Tuning a nanobody against ClpS

The starting design is a 124-residue nanobody that rests its three binding loops, CDR1, CDR2 and CDR3, on a patch made mostly of helices and loops. Its target is the ATP-dependent Clp protease adaptor ClpS from Canibacter zhoujuaniae. All structures and binding effects described here are computed, and none is measured in a laboratory.

Target sequence: MSGAAGKQWQVVMHNCPVLVYGYVFSVLLELTEFTRKEITGFVNEAHNFGSCELYTGDKEQAWLLAERLHGYGIIATLQELP

Starting nanobody: QVQLQESGGGLVQAGGSLRLSCATSTHISRTYIFAWFRQAPGKEREFVAVLSVSRGRTDYANSVKNRFTISRDNAKNTVYLQMNSLKPEDTAVYYCAAERLVFPSTKESLYNNWGQGTQVTVSS

Predicted structure:
């Protein structure tokens, strides 16, 4: 976050053993403006380490991201950072 | 953080065309959402156009649809606003803005990186 306004919000995507790599990749590609390279990194990190930070910043952006991921059955947590 | 510099503004007669440029200090492929805003004298700054670099998705304010086109040139690290069929109502200072957003947005408060603006004046 480059500004000093409001608090930052973080979205963390959690690995789900029953979801295949390709599904999660396709959802992120469809829903977000992340690049293919970024998405590959996010999905690999969640797979290898259990979770991956997708976004930290604006509340509305974070909330919308989490809500949309939940709509596709992807486990994500949303929290305000101190 | 990205530094932005607009250029290409000037005086043009109604019906004419101008192309604005927004040069960036970093590679534009770095997930940035780019937008143009404008501010006419005595009015609030308003959204004009938005571009997602990674997907090439664009959107426009209704007042400029089919007349303005936002585009980019990755090799030159530059975003453009082609303005055709200009009207006196398009007279404003035009600002380039950028931010790392997950979704494109028309809300100026979400953009933290701004150029200093370039004046466009359309005479009748």
């Amino acid at each position: 976050m480059s500004g000093a306004a409001g608090k930052q919000w973080q979205v963390v995507m959690h690995n789900c053993p029953v979801l295949v790599y390709g599904y999660v990749f396709s959802v992120l590609l469809e829903l977000t403006e992340f690049t293919r390279k970024e998405i590959t990194g996010f999905v690999n990190e969640a797979h290898n380490f259990g979770s991956c930070e997708l976004y930290t910043g604006d509340k509305e952006q974070a909330w919308l991201l989490a809500e949309r991921l939940h709509g596709y059955g992807i486990i994500a947590t949303l929290q305000e950072l101190p | 953080q990205v530094q932005l510099q607009e250029s290409g503004g000037g005086l043009v007669q109604a019906g004419g065309s101008l192309r604005l440029s927004c040069a960036t200090s970093t590679h534009i492929s770095r997930t940035y959402i780019f937008a143009w805003f404008r501010q006419a004298p005595g009015k609030e700054r308003e959204f004009v156009a938005v571009l997602s670099v990674s997907r090439g998705r664009t959107d426009y304010a209704n007042s400029v649809k089919n007349r303005f086109t936002i585009s980019r040139d990755n090799a030159k690290n530059t975003v453009y606003l082609q303005m055709n069929s200009l009207k006196p109502e398009d007279t404003a200072v035009y600002y380039c803005a950028a931010e790392r957003l997950v979704f494109p947005s028309t809300k100026e408060s979400l953009y933290n990186n701004w150029g200093q603006g370039t004046q466009v004046t359309v005479s009748s």

Numbering runs sequentially along each chain, without an antibody scheme. The binder's CDR1 touches target Glu33 and Glu38, and its CDR2 gathers around the loop carrying Glu33. In CDR3, Val102 and Phe103 lie against the target helix bearing Gln61 and Leu65, while Lys107 and Leu110 reach target Glu60 and Asp58. Each candidate is made from the reference, the best design so far, and compared with it.

What happens when binder Arg55 to Phe in CDR2 is paired with Leu101 to Val in CDR3?

Prediction: The candidate ranks far worse. In the reference, Arg55 hydrogen-bonds to the backbone of target Leu29, Thr32 and Phe34, and Leu101 rests on target Gln61. A phenyl ring cannot donate those bonds, which may explain the loss, but the candidate has no reliable modelled position to inspect.

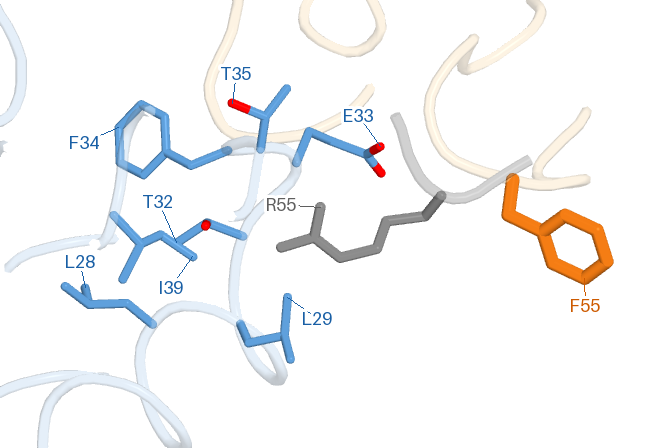
Arg55 to Phe, with the old side chain gray, the new one orange, and target residues including Leu29, Thr32 and Phe34 blue. Throughout, dashed lines are the polar contacts of just the one model drawn; only those that persist from model to model count as bonds in the text.

How does the binder fare with Val102 to Leu and Leu110 to Asn, both in CDR3?

Prediction: The calculation strongly disfavors the pair and finds no dependable placement. Val102 nestles among target Thr32, Phe34, Tyr55 and Leu65, where a longer leucine may fit poorly. Changing Leu110, which lies against target Asp58, could also contribute.

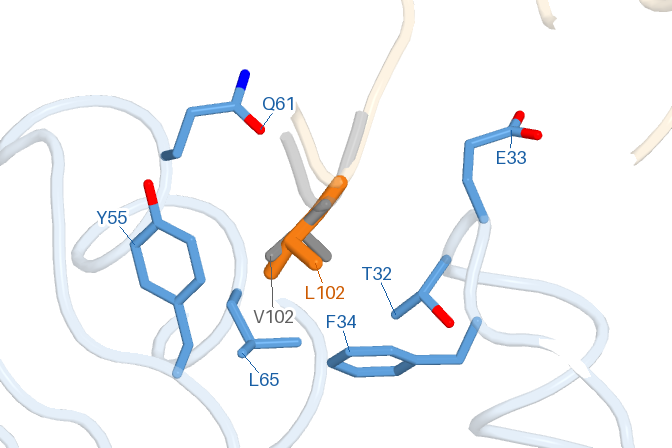
Val102 to Leu among target Thr32, Phe34, Tyr55 and Leu65.

What about Ser52 to Tyr and Arg55 to Val in the binder's CDR2?

Prediction: These substitutions are predicted to be very damaging, and the docking becomes uncertain. Small Ser52 hydrogen-bonds to target Glu33, so tyrosine may crowd that spot. Valine, meanwhile, cannot reproduce the bonds from Arg55 to the target backbone.

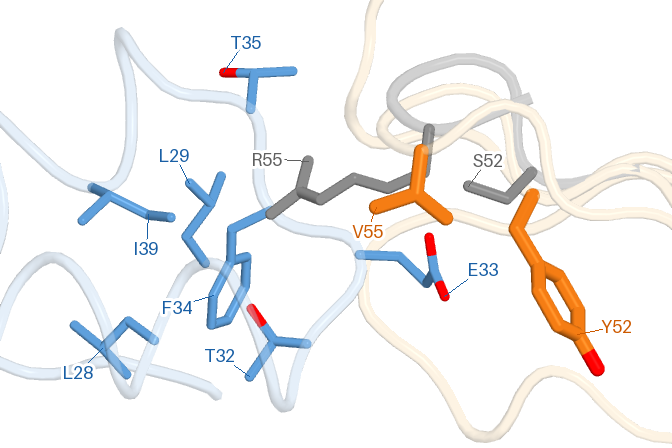
Ser52 to Tyr and Arg55 to Val, laid onto the earlier design's pose near target Leu29, Thr32 and Glu33.

Does binder Thr31 to Lys in CDR1, with Lys107 to Arg in CDR3, make a difference?

Prediction: The pair is predicted to be tolerated, ranking about the same, and the reference stays. Lys31 keeps threonine's contact with target Glu38 and adds a salt bridge. Arg107 bridges to target Asp58 and Glu60, where lysine reaches only Glu60. The extra charge pairs bring no evident gain.

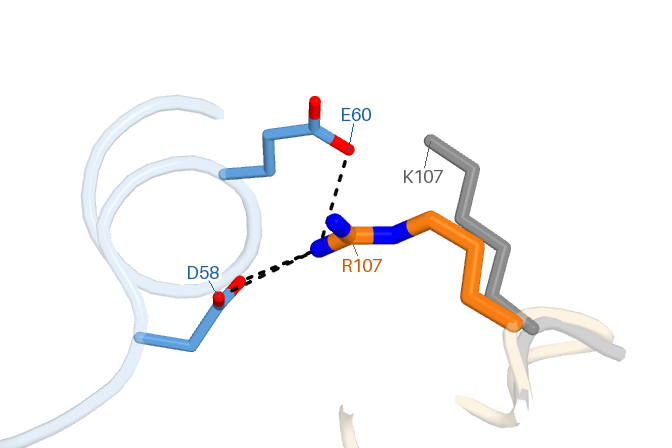
Lys107 to Arg beside target Asp58 and Glu60.

What follows from binder Thr31 to Asn together with Arg55 to Lys?

Prediction: This candidate ranks better and becomes the reference. Asn31 hydrogen-bonds to target Glu38, which threonine only leans on, and touches target Thr35. Lys55 still bonds to the backbone of target Leu29 and Thr32, though not Phe34, and some contacts with target Glu33 and Gln61 drop away. The new hydrogen bond may outweigh these losses, but neither substitution is tested alone.

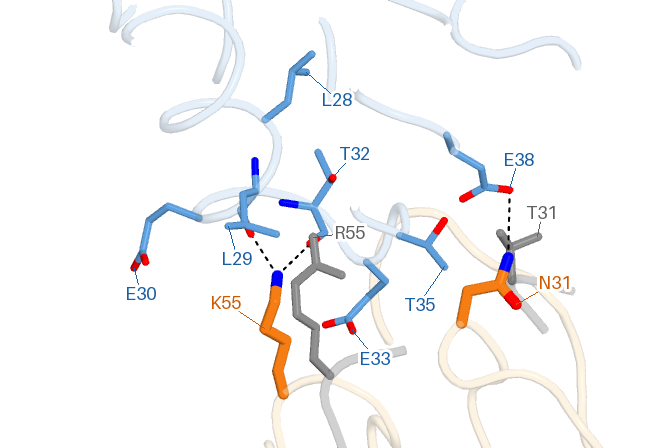
Thr31 to Asn and Arg55 to Lys with target Leu29, Thr32, Thr35 and Glu38.

How do Arg57 to Lys in CDR2 and Leu110 to Trp in CDR3 affect this binder?

Prediction: They are predicted to diminish binding sharply, leaving no trustworthy arrangement of the complex. Here Arg57 only grazes target Glu30 and Glu33, while Leu110 sits against target Asp58 and Gln61. Tryptophan may be too bulky for that polar patch, although the two effects cannot be separated.

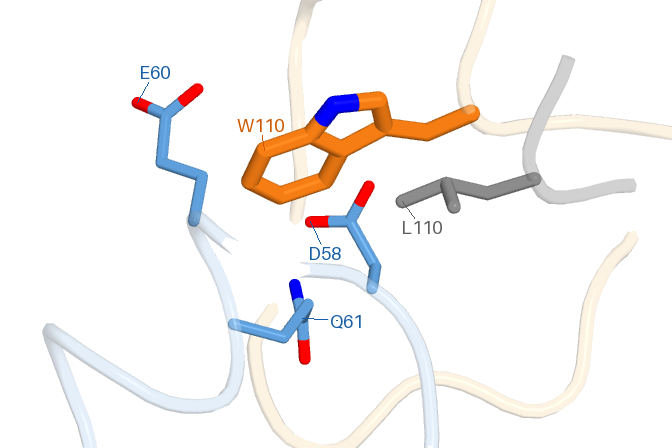
Leu110 to Trp near target Asp58, Glu60 and Gln61.

What if the binder takes Ser54 to Asp in CDR2 and Ser105 to Gly in CDR3?

Prediction: The ranking is essentially unchanged, and neither is kept. Asp54 gives up serine's hydrogen bond to target Glu33, and position 105 only brushes target Gln61 either way. Binder Lys55 and Arg57 gain bonds to the target backbone, perhaps offsetting losses such as the salt bridge from binder Arg100 to target Glu38.

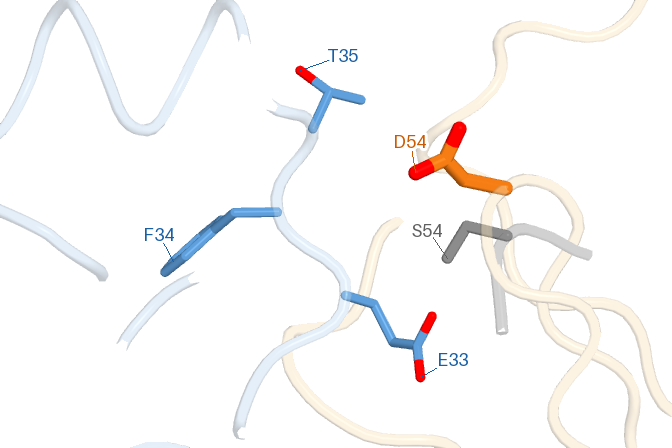
Ser54 to Asp beside target Glu33, Phe34 and Thr35.

Where does a binder with Arg57 to Lys and Val102 to Ala rank?

Prediction: It ranks far worse and cannot be placed with confidence. Alanine probably underfills the hollow that valine occupies beside target Phe34, Tyr55 and Leu65. However, both candidates carrying Lys57 fare badly, so that substitution may share the blame.

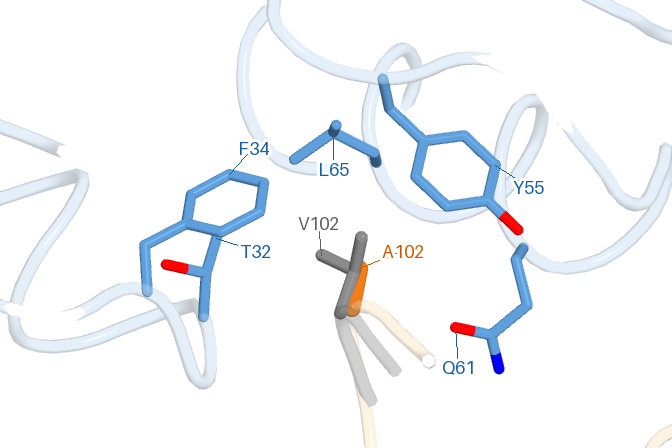
Val102 to Ala among target Phe34, Tyr55 and Leu65.

What is the effect of binder Lys55 to Gly with Lys107 to Arg?

Prediction: The pair is disfavored by the calculation. Glycine loses lysine's bonds to the backbone of target Leu29 and Thr32. Arg107 pairs with both target Asp58 and Glu60, where this reference's lysine pairs with Asp58. Since Arg107 also appears in a tolerated candidate, losing Lys55 is the likelier cause.

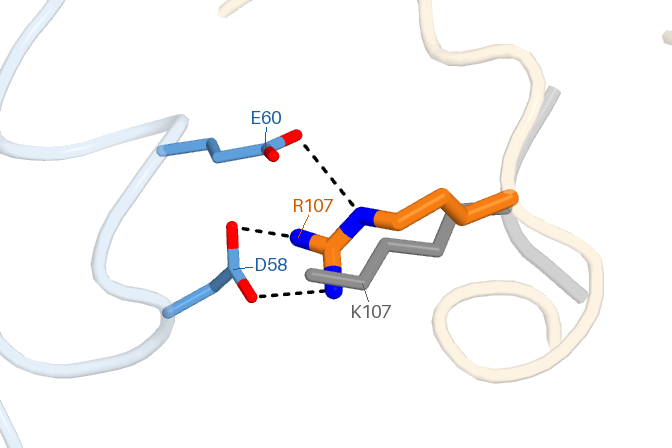
Lys107 to Arg with target Asp58 and Glu60.

How does the binder respond to Ser54 to Gly and Leu110 to Lys?

Prediction: Binding is predicted to diminish greatly. Gly54 loses the hydrogen bond to target Glu33. Unlike leucine, Lys110 forms salt bridges with target Asp58 and Glu60, but binder Lys107 loses its own to Asp58. The two lysines may be competing for one acidic patch.

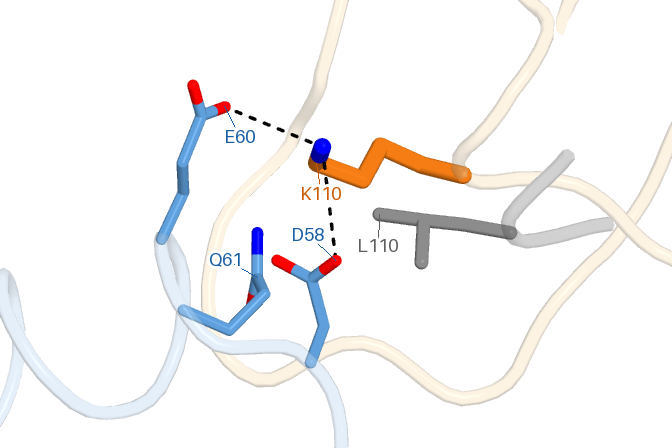
Leu110 to Lys near target Asp58, Glu60 and Gln61.

What comes of binder Arg30 to Ser in CDR1 and Pro104 to Leu in CDR3?

Prediction: The calculation favors this candidate, making it the new reference. Leu104 presses against target Glu33, which proline only skims. Ser30 lightly touches target Thr35, whereas arginine has no lasting contact. Binder Ser52 and Ser54 also settle against target Glu33 and Thr35, so a closer fit around this loop may explain the gain, even though binder Arg100 loses its salt bridge.

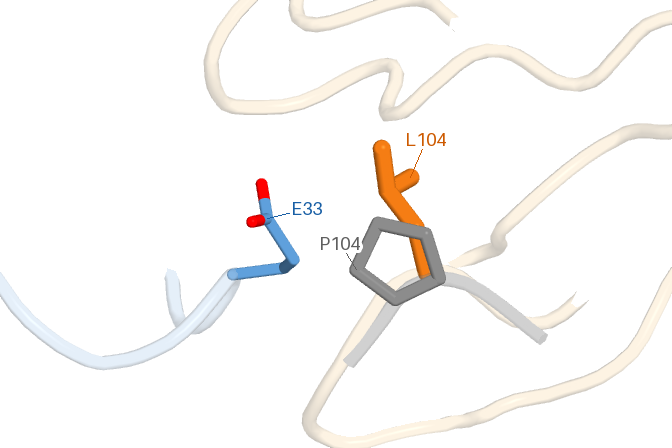
Pro104 to Leu beside target Glu33.

What do Ser30 to Thr and Val102 to Trp do to the binder?

Prediction: They are predicted to be highly damaging. Thr30 loses a faint contact with target Thr35. Trp102 keeps valine's packing partners and adds target Leu64, but binder Arg57, Leu101 and Phe103 each give up a contact. The large ring may gain its reach by displacing its neighbors.

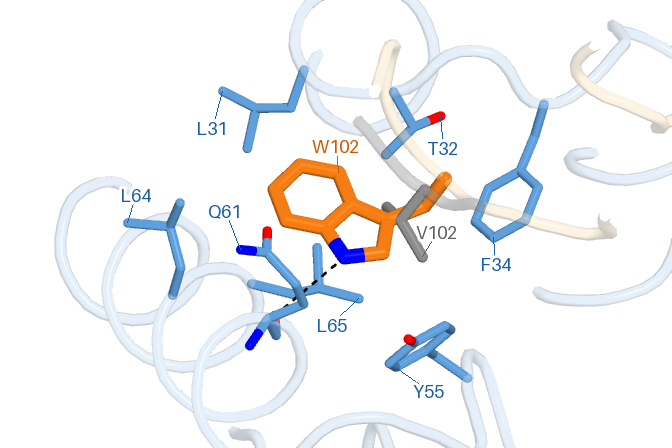
Val102 to Trp among target Phe34, Tyr55, Leu64 and Leu65.

How about binder Ser52 to Asn with Val102 to Lys?

Prediction: This pair ranks far worse, and no convincing complex emerges. Lysine would bring a charge into valine's largely nonpolar hollow, and asparagine may disturb serine's close hydrogen bond to target Glu33. Either could be costly.

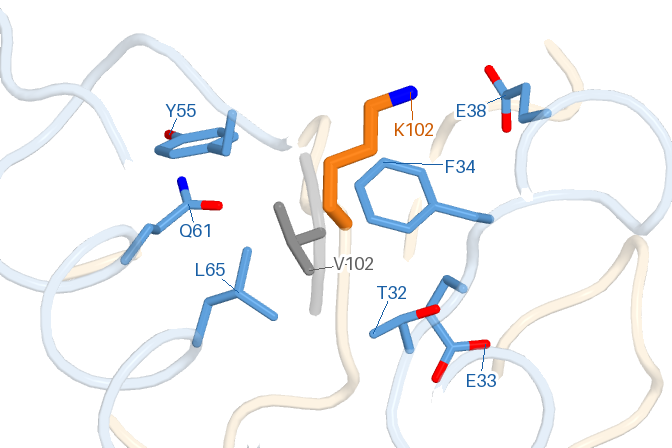
Val102 to Lys near target Glu33, Phe34, Tyr55 and Leu65.

What changes with binder Arg57 to Leu in CDR2 and Phe103 to Leu in CDR3?

Prediction: The candidate is heavily disfavored by the calculation. Leu57 loses arginine's salt bridge to target Glu33 and its bond to the backbone of target Glu30. Leu103 still meets target Leu64 and Leu65 but lacks the ring's reach to Leu31, Thr32 and Arg68. Both losses plausibly matter.

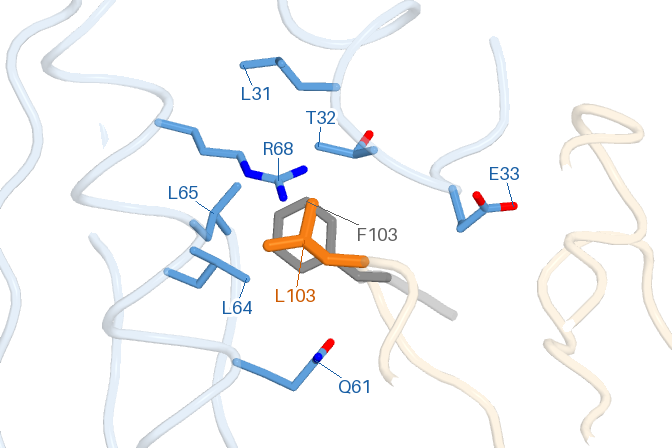
Phe103 to Leu with target Leu31, Leu64, Leu65 and Arg68.

How do Leu104 to Asp and Asn112 to Phe in the binder's CDR3 compare with the reference?

Prediction: They rank far worse, with the binding position left unresolved. Leu104 lies against target Glu33, so an aspartate there would likely be repelled. Asn112 has no stable target contact, leaving the role of phenylalanine unexplained.

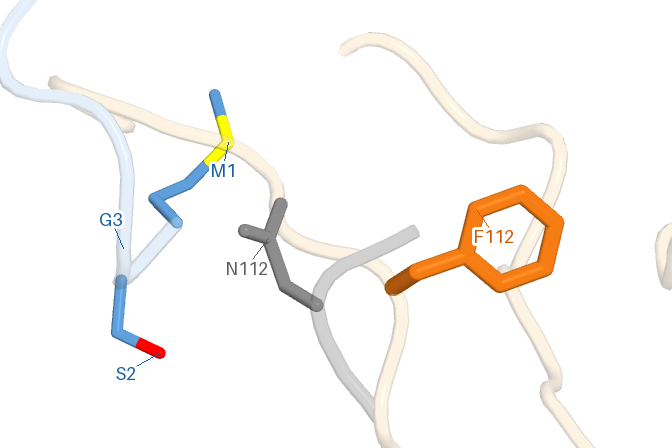
Asn112 to Phe, laid onto the earlier design's pose near target Met1, Ser2 and Gly3.

What if two binder neighbors change together, Val102 to Leu and Phe103 to Gln?

Prediction: The combination is predicted to diminish binding severely, and it yields no reliable docking. Glutamine removes the aromatic surface that covers target Leu31, Leu64 and Leu65, while leucine may again be a poor shape for valine's hollow.

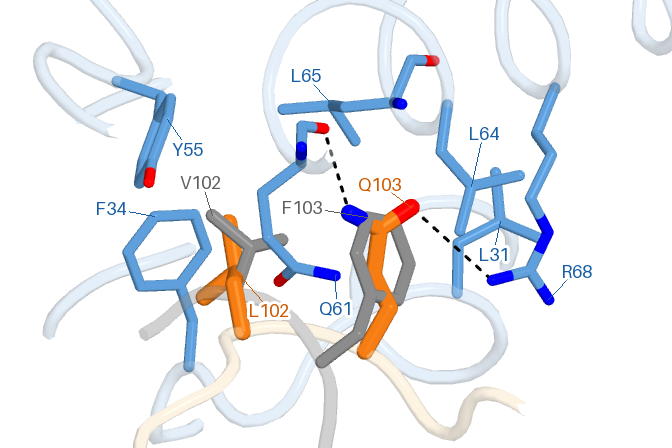
Val102 to Leu and Phe103 to Gln among target Leu31, Phe34, Tyr55, Leu64 and Leu65.

Where do Leu104 to Tyr and Lys107 to Arg leave the binder?

Prediction: It ranks worse. Tyr104 hardly reaches target Glu33, and binder Ser52 and Arg57 also stop pressing against that residue. Arg107 adds a salt bridge to target Asp58 alongside the one to Glu60, apparently too little to compensate for the looser fit.

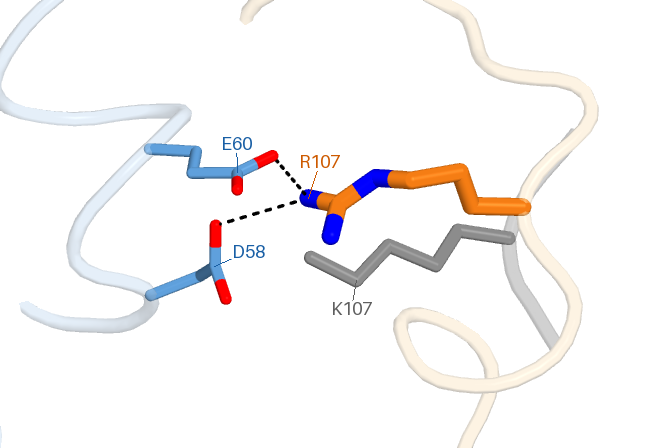
Lys107 to Arg next to target Asp58 and Glu60.

What results from Thr106 to Asp and Leu110 to Gln in the binder's CDR3?

Prediction: The pair is predicted to be advantageous, and the candidate becomes the reference. Where leucine simply rests on target Asp58 and Gln61, Gln110 hydrogen-bonds to both and to Glu60. A neutral amide seems well suited to this polar patch. Position 106 has no persistent target contact before or after, though an indirect contribution remains possible.

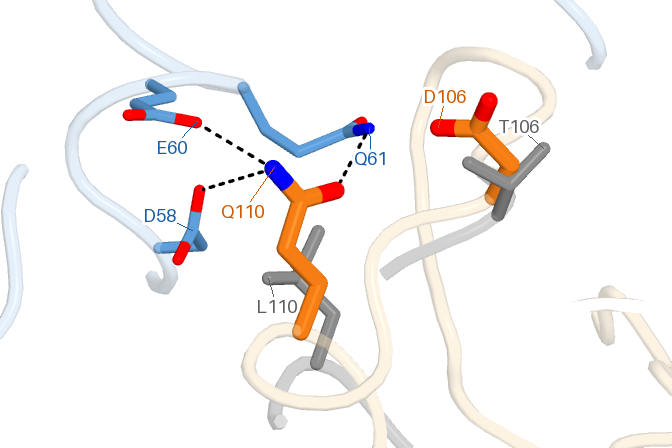
Thr106 to Asp and Leu110 to Gln with target Asp58, Glu60 and Gln61.

This reference is the best design overall. It carries Arg30 to Ser, Thr31 to Asn, Arg55 to Lys, Pro104 to Leu, Thr106 to Asp and Leu110 to Gln. It ranks far better than the start, and its interface is predicted with confidence.

Final nanobody: QVQLQESGGGLVQAGGSLRLSCATSTHISSNYIFAWFRQAPGKEREFVAVLSVSKGRTDYANSVKNRFTISRDNAKNTVYLQMNSLKPEDTAVYYCAAERLVFLSDKESQYNNWGQGTQVTVSS

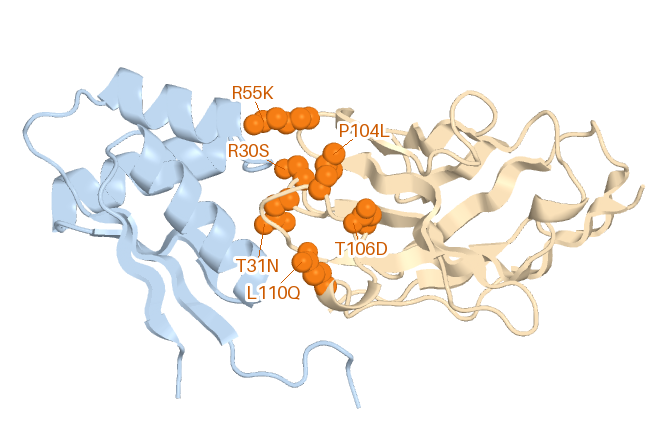
The whole final complex, with the target pale blue, the binder pale orange, and side chains that differ from the start as orange spheres.

Because the substitutions come in pairs, the preference at any one position is an inference. The predictions favor a nonpolar core, with compact binder Val102 beside target Phe34, Tyr55 and Leu65, and aromatic binder Phe103 across the target's leucines. Around the target's Glu33 loop, they favor small hydrogen-bonding serines at binder positions 52 and 54, a donor such as lysine at 55, arginine at 57 and leucine at 104. At the edges, they favor neutral amides: binder Asn31 facing target Glu38, and binder Gln110 facing target Asp58, Glu60 and Gln61, with binder Lys107 supplying a salt bridge nearby.

In the binder, the predictions argue against resizing or charging position 102, removing the ring at 103, stripping the donors from 55 or 57, enlarging 52, and placing an acid at 104 or tryptophan or lysine at 110. Although this target surface is acidic, none of the candidates that add salt bridges through a new lysine or arginine ranks better.